Mutating a minibinder against a Bacteroidota uridine/cytidine kinase

The starting design was a 65-residue minibinder that lay against a Bacteroidota uridine/cytidine kinase with two helices and a C-terminal tail. All structures and binding effects described here were computed, not measured.

Target sequence: MGTKEEFTYIRTVSSSPSFLVGLAGGSASGKTTFIRKLSEEFGADKVCVITQDNYYKGLSEQMRDANGVVNFDHPTGIDFNRIKKDLRALLKGKSIRMVEYTFNNPGVFPKEIVYNPAPIILVEGLFVYADRGLNKMYDYRLYIDADDDITLQRRLNRDIEERGMKEEEVMYQWENHVKPAYSEFLKPHKKTADYIIKNNKNFDACLKQIIEKFNEVITK

Starting design: MSKEERILEALFEKLFELDRQLYENIDDEEKYEELFEEYAKQAEIIKEFFKKYPEYKHKFTPYKD

Computed backbone of the complex, before any changes:
Amino acid sequence: MGTKEEFTYIRTVSSSPSFLVGLAGGSASGKTTFIRKLSEEFGADKVCVITQDNYYKGLSEQMRDANGVVNFDHPTGIDFNRIKKDLRALLKGKSIRMVEYTFNNPGVFPKEIVYNPAPIILVEGLFVYADRGLNKMYDYRLYIDADDDITLQRRLNRDIEERGMKEEEVMYQWENHVKPAYSEFLKPHKKTADYIIKNNKNFDACLKQIIEKFNEVITK
Amino acid sequence: MSKEERILEALFEKLFELDRQLYENIDDEEKYEELFEEYAKQAEIIKEFFKKYPEYKHKFTPYKD
């Protein structure tokens, strides 16, 4: 029980809760570029972005396929309880901090990420609709959609040329981990999304509409 | 499982445990800073492993978009 006379600033703080937005999309769907453009438009003081990729459970809690290969593309490997706890803290006006996962990028030193409260909180990832409790928290659900052959080609280019993976490794993960996960845990949520962002070519018109929606929320 | 693969798995298990401890001690600044130094050292060990054994680079690492 702190002092009751220590009002930090409560009279002019909005009584409206933050607007919680989900953004589901597969690897190489254009999700990162879409989010970057939103961040350029609004800034972190208006749109706080929470990234699923920072919430993996420990290695012993990850799925292994029939060949004993670790499969990180399963929702049970994501710490959704930690995501929900962090979201509740943000909704109460508390900042949160965590360590960015960086080992797959040699030469980049681990760093802290700080998330601050904002009128819009955007939760993005492959499985952000797979947890029932988290899914019920969203005020608005986005789904970024690109055809499988387009996303496979984008992954092949990125993972082979930029990350030094062998083609057979990329294809193994695509066939055995990624495609099954998309089919079971991502694609079923497309039909219940509030807005579908098509990105086979570009998403410029969709981005404009989402910017307009976010402006309505912020000025309300 | 090869000797190198077992070593790498143990290195990652330690890293994920340190991440869990960082989260549990987020409000204890002295403990958090101590754990962050340990985490950073463990991350460097893993990166040096990948320099020596690049064929293992994508074992036990999740993809990021």
């Amino acid at each position: 029980m702190g002092t009751k006379e220590e009002f930090t600033y409560i009279r002019t703080v909005s009584s409206s809760p933050s607007f919680l937005v989900g953004l589901a999309g597969g690897s190489a769907s254009g999700k990162t570029t879409f989010i970057r453009k939103l961040s350029e438009e609004f800034g972190a003081d208006k749109v706080c972005v929470i990234t699923q990729d920072n919430y993996y459970k420990g290695l012993s809690e990850q799925m292994r396929d029939a060949n004993g290969v670790v499969n990180f593309d399963h929702p049970t490997g994501i710490d959704f309880n930690r995501i929900k706890k962090d979201l509740r803290a943000l909704l109460k006006g508390k900042s949160i901090r965590m360590v960015e996962y960086t080992f797959n990028n040699p030469g980049v030193f681990p760093k802290e990420i700080v998330y601050n409260p904002a009128p819009i909180i955007l939760v993005e990832g492959l499985f952000v609709y797979a947890d029932r409790g988290l899914n019920k928290m969203y005020d608005y659900r986005l789904y970024i959609d690109a055809d499988d052959d387009i996303t496979l080609q984008r992954r092949l280019n990125r993972d082979i040329e930029e990350r030094g993976m062998k083609e057979e490794e990329v294809m193994y993960q695509w066939e055995n981990h990624v495609k099954p996960a998309y089919s079971e845990f991502l694609k079923p949520h497309k039909k219940t999304a509030d807005y579908i962002i098509k990105n086979n070519k570009n998403f410029d018109a969709c981005l404009k509409q989402i910017i307009e929606k976010f402006n309505e929320v912020i000025t309300k | 499982m090869s000797k190198e693969e077992r070593i790498l798995e143990a290195l990652f298990e330690k890293l994920f445990e340190l991440d869990r401890q960082l989260y549990e001690n987020i409000d204890d600044e002295e403990k958090y800073e101590e754990l962050f130094e340990e985490y950073a050292k463990q991350a460097e060990i893993i990166k040096e492993f990948f320099k020596k054994y690049p064929e293992y680079k994508h074992k036990f690492t999740p993809y990021k978009d």

The binder's first helix ran from the target's Leu59 and Ser60 across to Arg82 and Asp86. The second followed the target's strands and loop between Arg97 and Glu112, and the tail reached in as far as the target's Ser27 and Arg158.

The first step was K47E, in the second helix, where the lysine had hydrogen-bonded to the backbone of the target's Val108. With this mutation, the design was predicted to bind better. Glu47 lay against the target's Tyr101 and Phe103 and hydrogen-bonded to Tyr101 and the Asn104 backbone, while the binder's Phe50 also met Phe103. A hydrogen-bond acceptor probably suited this loop better than a donor. The variant became the working design.

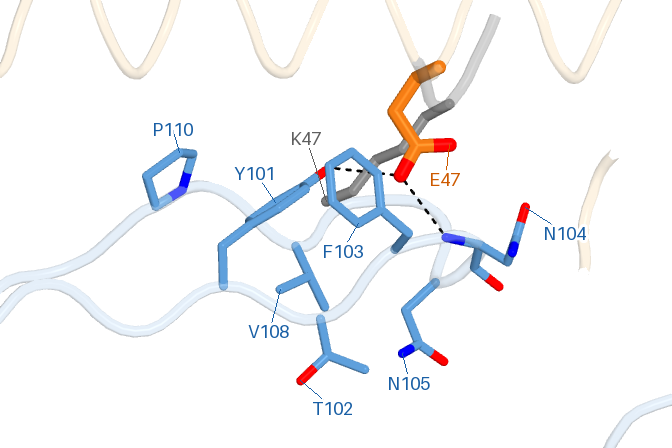
K47E, with the old side chain gray, the new one orange and target residues, including Tyr101, Phe103 and Asn104, blue. In every panel, a dashed line is a polar contact in that particular model; the description keeps to bonds found in a majority of the models.

Y23F removed the hydroxyl from a first-helix tyrosine that rested on the target's Arg82 and Lys85 and hydrogen-bonded to Asp86. The variant was predicted to bind about as strongly as the working design, which was retained. The ring kept its contacts, so the lost bond to Asp86 apparently added little.

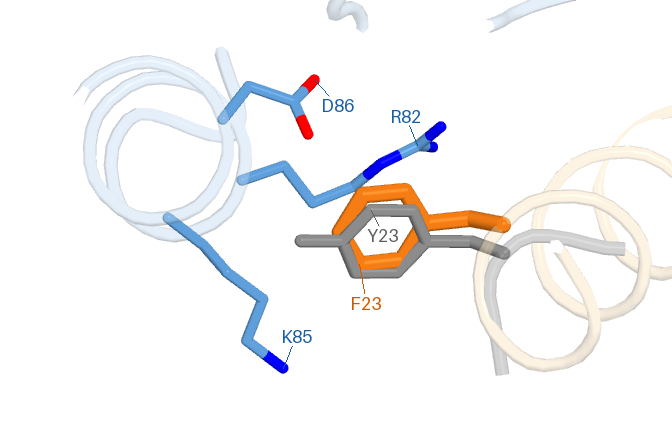
Y23F beside the target's Arg82, Lys85 and Asp86.

E47Q+D65Y changed both the new glutamate and the terminal aspartate, which formed salt bridges with the target's Lys31 and Arg158. Predicted binding suffered, and the pair was dropped. Gln47 hydrogen-bonded instead to the target backbone at Thr102 and Val108, while Tyr65 lost the salt bridges and only grazed the target's Asp53. Either mutation could have been responsible.

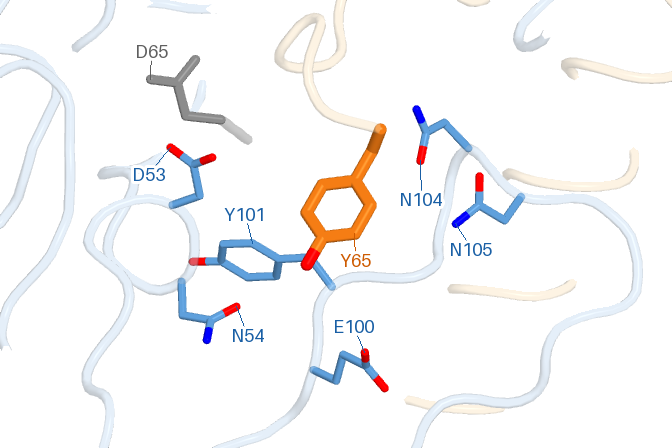
D65Y, with the old binder laid onto the new pose, near the target's Asp53, Asn54 and Tyr101.

D19N neutralized a first-helix aspartate that paired with the target's Arg82. With the amide in place, the binder was expected to bind about equally well, and the working design stood. Asn19 only brushed the target's Arg82 and Val99, suggesting that the salt bridge had been worth little, as is common where water competes for the charges.

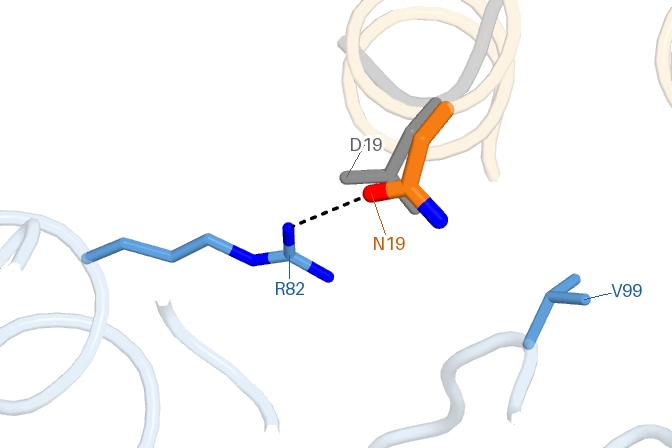
D19N with the target's Arg82 and Val99.

P62L replaced a tail proline nestled against the target's Tyr56 and Phe72. This variant was computed to bind less strongly than the working design and was set aside. Leucine touched the same rings, but the binder's Glu47, Phe50 and Lys57 lost contacts with the target's Asn104. Proline's constrained backbone may have held the tail in a shape that supported those neighbors.

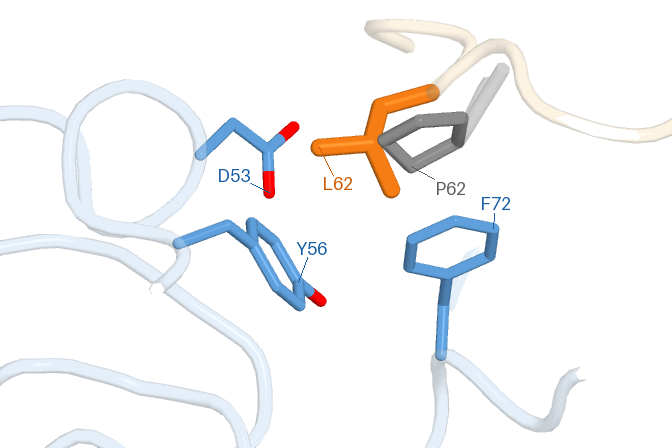
P62L beside the target's Asp53, Tyr56 and Phe72.

F12M+D65H altered a first-helix phenylalanine lying on the target's Phe103, along with the aspartate bridging its Lys31 and Arg158. Predicted binding improved. Met12 kept the Phe103 contact. His65 gave up the salt bridges but settled against the target's Ser27, Asp53 and Leu126, hydrogen-bonding to Asp53, Tyr56 and Asp73. An imidazole can both donate and accept hydrogen bonds, which plausibly suited this partly acidic pocket, although neither mutation was tested alone. Both joined K47E in the working design.

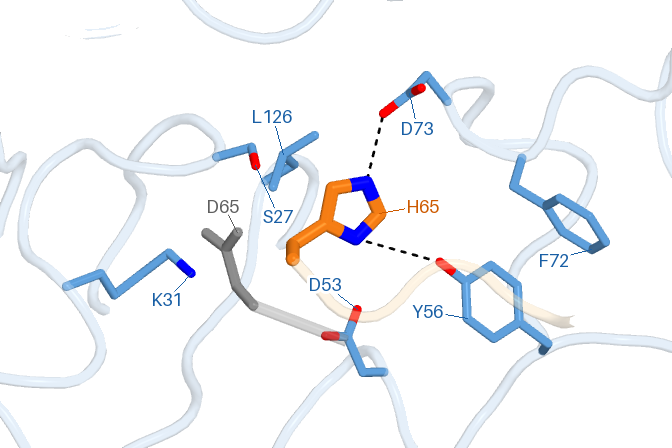
D65H among the target's Ser27, Lys31, Asp53, Tyr56, Asp73 and Leu126.

I26V+K57R changed the isoleucine between the helices, which touched the target's Arg97, and a tail lysine that met its Asn104. With both made, the binder was predicted to do about equally well, and neither was kept. Val26 still touched Arg97, without the backbone hydrogen bond, and Arg57 moved to the target's Pro106 and Phe103 backbone. Gains and losses may have cancelled.

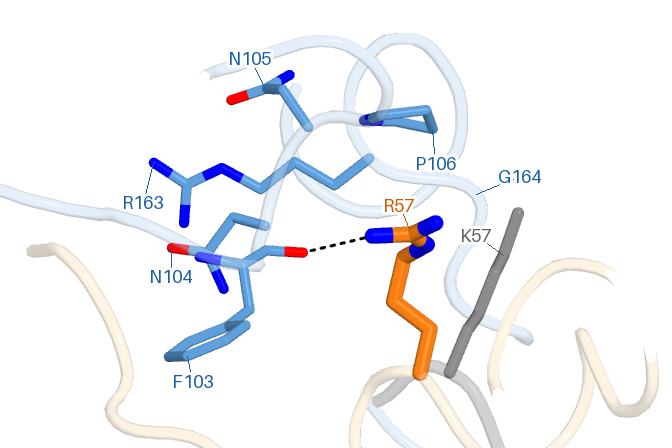
K57R near the target's Phe103, Asn104 and Pro106.

Y32W enlarged a second-helix ring that leaned on the target's Arg97. The variant was modelled as binding about as strongly as the working design and was not adopted. Tryptophan also reached the target's Val99 and Glu112, but extra surface here seemed to bring no benefit.

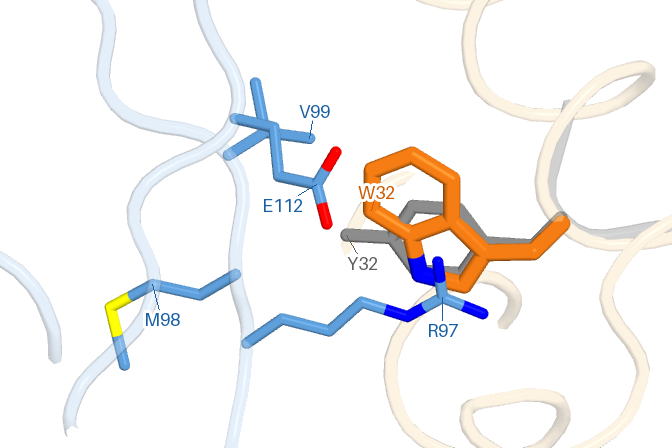
Y32W with the target's Arg97, Val99 and Glu112.

K64N replaced a tail lysine whose steady contact was through its backbone, to the target's Arg163. Computed binding suffered, so lysine stayed. Asn64 kept that bond and touched the target's Thr102, but hydrogen bonds from the binder's Glu13 and Glu47 to the target's Ser60 and Asn104, respectively, disappeared. The local contacts did not explain the result; a small shift of the whole binder might.

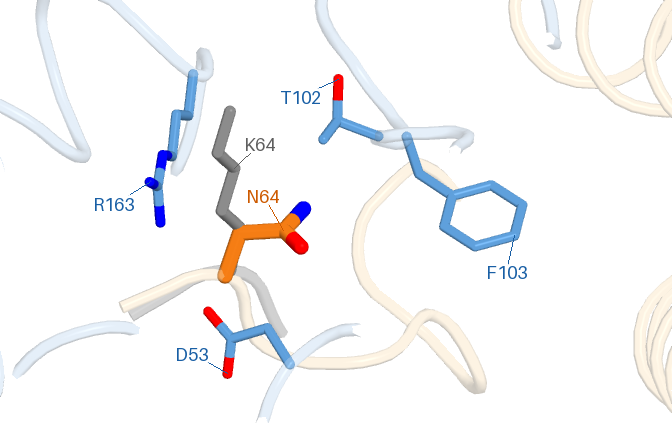
K64N near the target's Asp53, Thr102 and Arg163.

Y23F+K64N combined removal of the hydroxyl that bonded to the target's Asp86 with the same tail mutation beside its Arg163. With this pair, the design was predicted to bind worse, and it was discarded. Phe23 lost the Asp86 bond, while Asn64 gained one to the target's Asn104. The earlier single mutations pointed to K64N as the likelier cause.

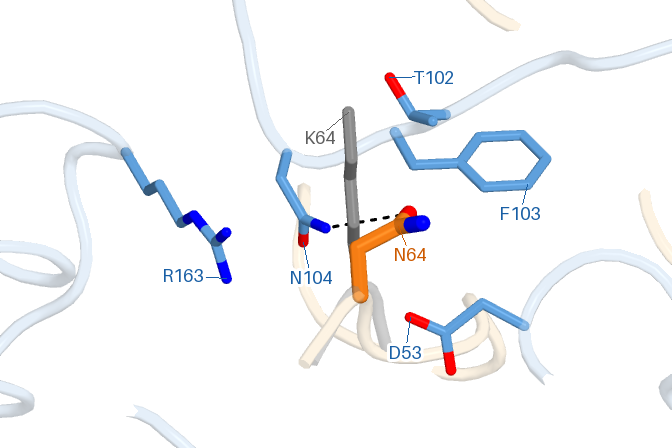
K64N with the target's Thr102, Asn104 and Arg163.

E13K+R20Y changed two first-helix residues. Glu13 hydrogen-bonded to the target's Ser60 side chain and to the backbone of Leu59 and Ser60, whereas Arg20 had no lasting partner on the target. The variant was expected to bind less strongly than the working design and was dropped. Lys13 hardly reached those residues, and Tyr20 found no partner either. Lysine cannot accept hydrogen bonds from backbone amides as glutamate can, a plausible cause, though the pair was never separated.

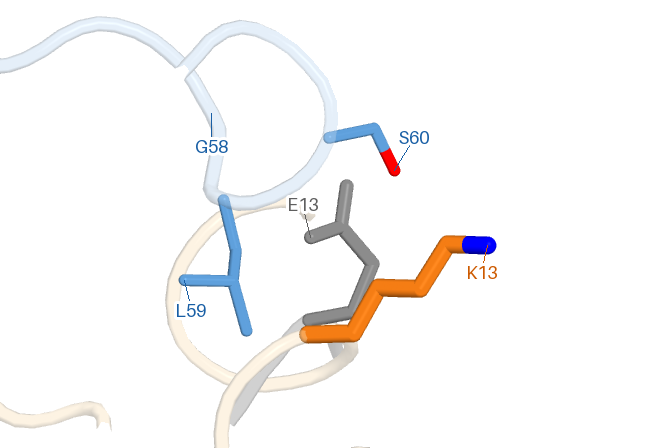
E13K beside the target's Gly58, Leu59 and Ser60.

I26W+T61F put aromatic rings in place of the isoleucine at the target's Arg97 and a tail threonine at its Phe103. Predicted binding suffered badly, and neither was kept. Both new residues retained their partners, but the binder's Glu47 and Phe50 lost the target's Asn104. A ring at position 61 may have crowded that loop, though the contacts explained neither the size of the loss nor which mutation caused it.

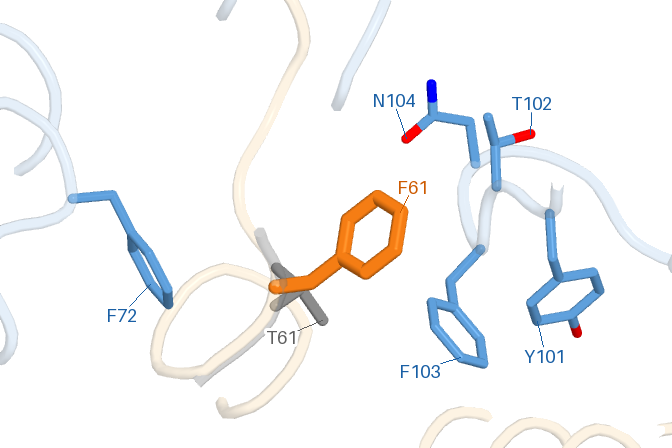
T61F among the target's Phe72, Tyr101, Phe103 and Asn104.

E29D shortened a second-helix glutamate that formed a salt bridge with the target's Arg97. With the shorter acid, the binder was predicted to bind about equally well, leaving the working design unchanged. The bridge survived, presumably because the flexible arginine could accommodate either length.

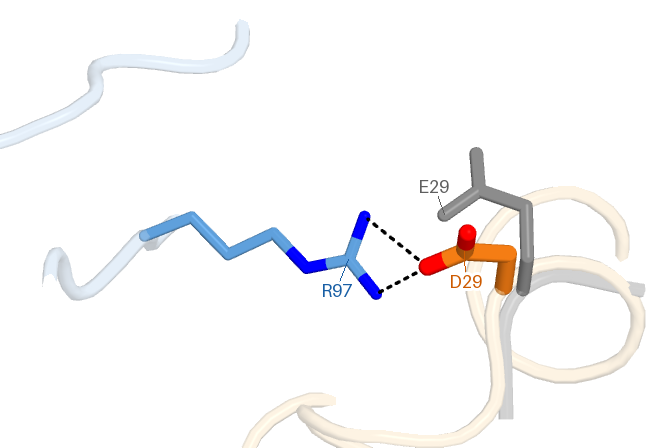
E29D with the target's Arg97.

E47M replaced the glutamate that engaged the target's Tyr101, Phe103 and Asn104. This variant was computed to bind less strongly than the working design, so glutamate remained. Met47 touched only the target's Pro106, and the binder's Tyr39 and Phe50 lost their contacts with Tyr101 and Phe103, respectively. This supported the idea that the carboxylate's hydrogen bonds held the target loop against the helix.

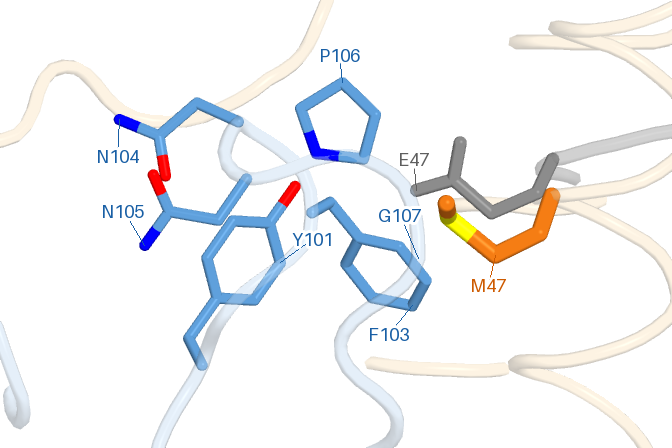
E47M near the target's Tyr101, Phe103, Asn104 and Pro106.

Y32F took the hydroxyl off the ring resting on the target's Arg97. Predicted binding was essentially unaffected, and tyrosine was retained. Phe32 kept that contact and also touched the target's Glu112. Together with Y32W, this suggested that any of these aromatic rings would serve.

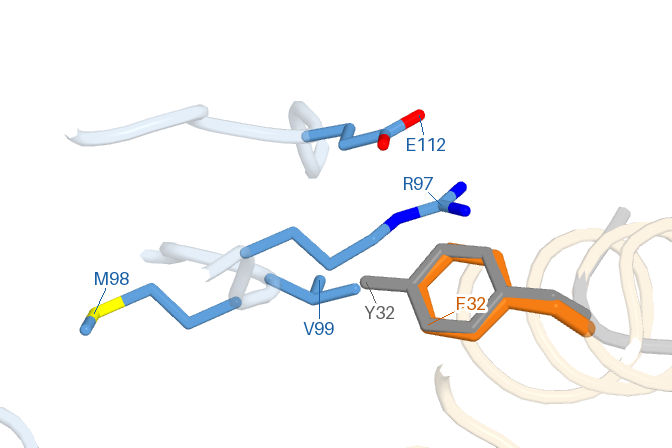
Y32F beside the target's Arg97, Val99 and Glu112.

I26Y returned to the isoleucine that met the target's Arg97 through both side chain and backbone. With tyrosine there, the design was expected to bind about equally well, and the mutation was not taken up. Both interactions persisted, so the position seemed to tolerate bulk. That cast more suspicion on T61F in the earlier pair, without clearing tryptophan.

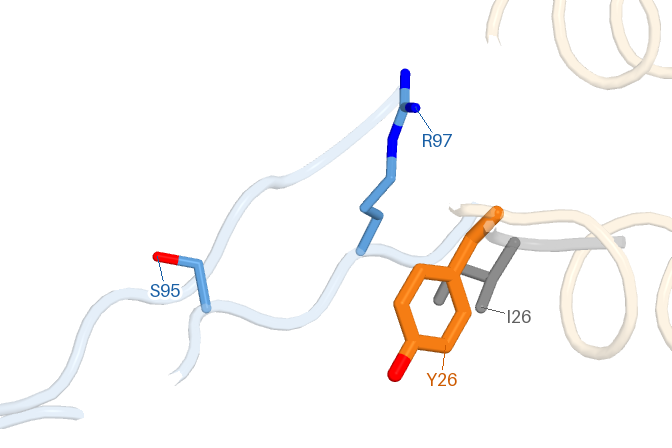
I26Y with the target's Ser95 and Arg97.

P62L was then made in the design carrying Met12 and His65, where the proline lay against the target's Tyr56 and Phe103. The variant was predicted to bind far less strongly than the working design and was rejected. Leu62 touched the target's Tyr56 and Phe72, while the binder's adjacent Tyr63 lost its backbone hydrogen bond to Tyr56 and its hold on the target's Arg155. Again, proline appeared to position other binder residues.

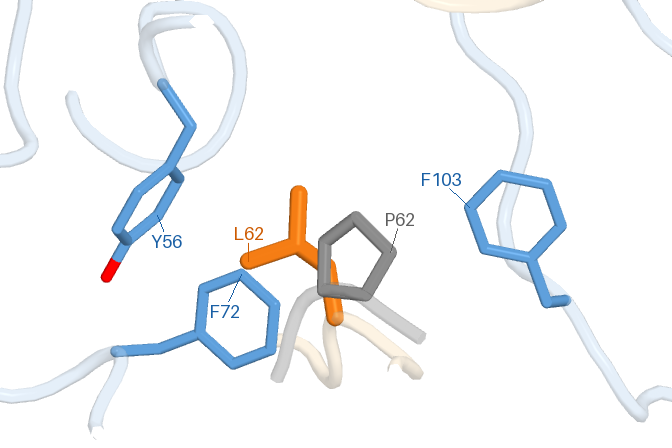
P62L among the target's Tyr56, Phe72 and Phe103.

The best design overall was F12M+K47E+D65H, predicted to bind far better than the start, with a confidently modelled interface.

Final design: MSKEERILEALMEKLFELDRQLYENIDDEEKYEELFEEYAKQAEIIEEFFKKYPEYKHKFTPYKH

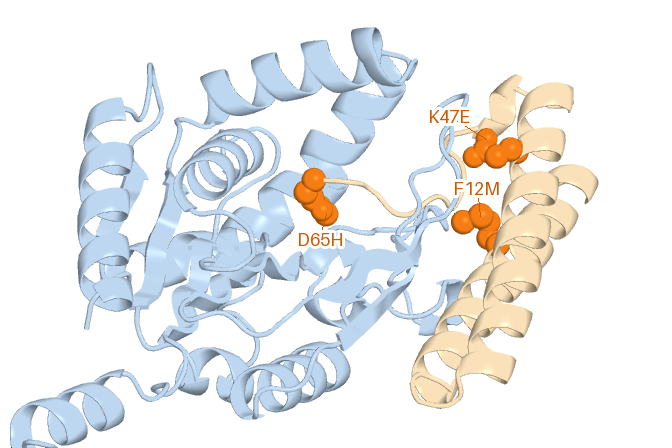
The final complex, with the target pale blue, the binder pale orange and the side chains that differ from the start as orange spheres.

The predictions favored a binder that surrounded the target's Phe103 with nonpolar side chains, here Met12, Leu15, Ile46 and Phe50, and secured that loop with glutamate at position 47 in preference to lysine or methionine. In the tail, they favored Pro62, Lys64 and a terminal histidine bonding to the target's Asp53, Tyr56 and Asp73. They also favored keeping Glu13 against the target's Leu59 and Ser60, and the small Thr61, although the evidence for binder positions 12, 13, 61 and 65 came only from paired mutations. Binder positions 19, 23, 26, 29 and 32, facing the target's Arg82 and Arg97, accepted conservative changes without predicted gain. The changes to avoid were loss of the tail proline or the acid at 47, asparagine at 64 and, less certainly, a positive charge at 13, a bulky ring at 61 or tyrosine at 65.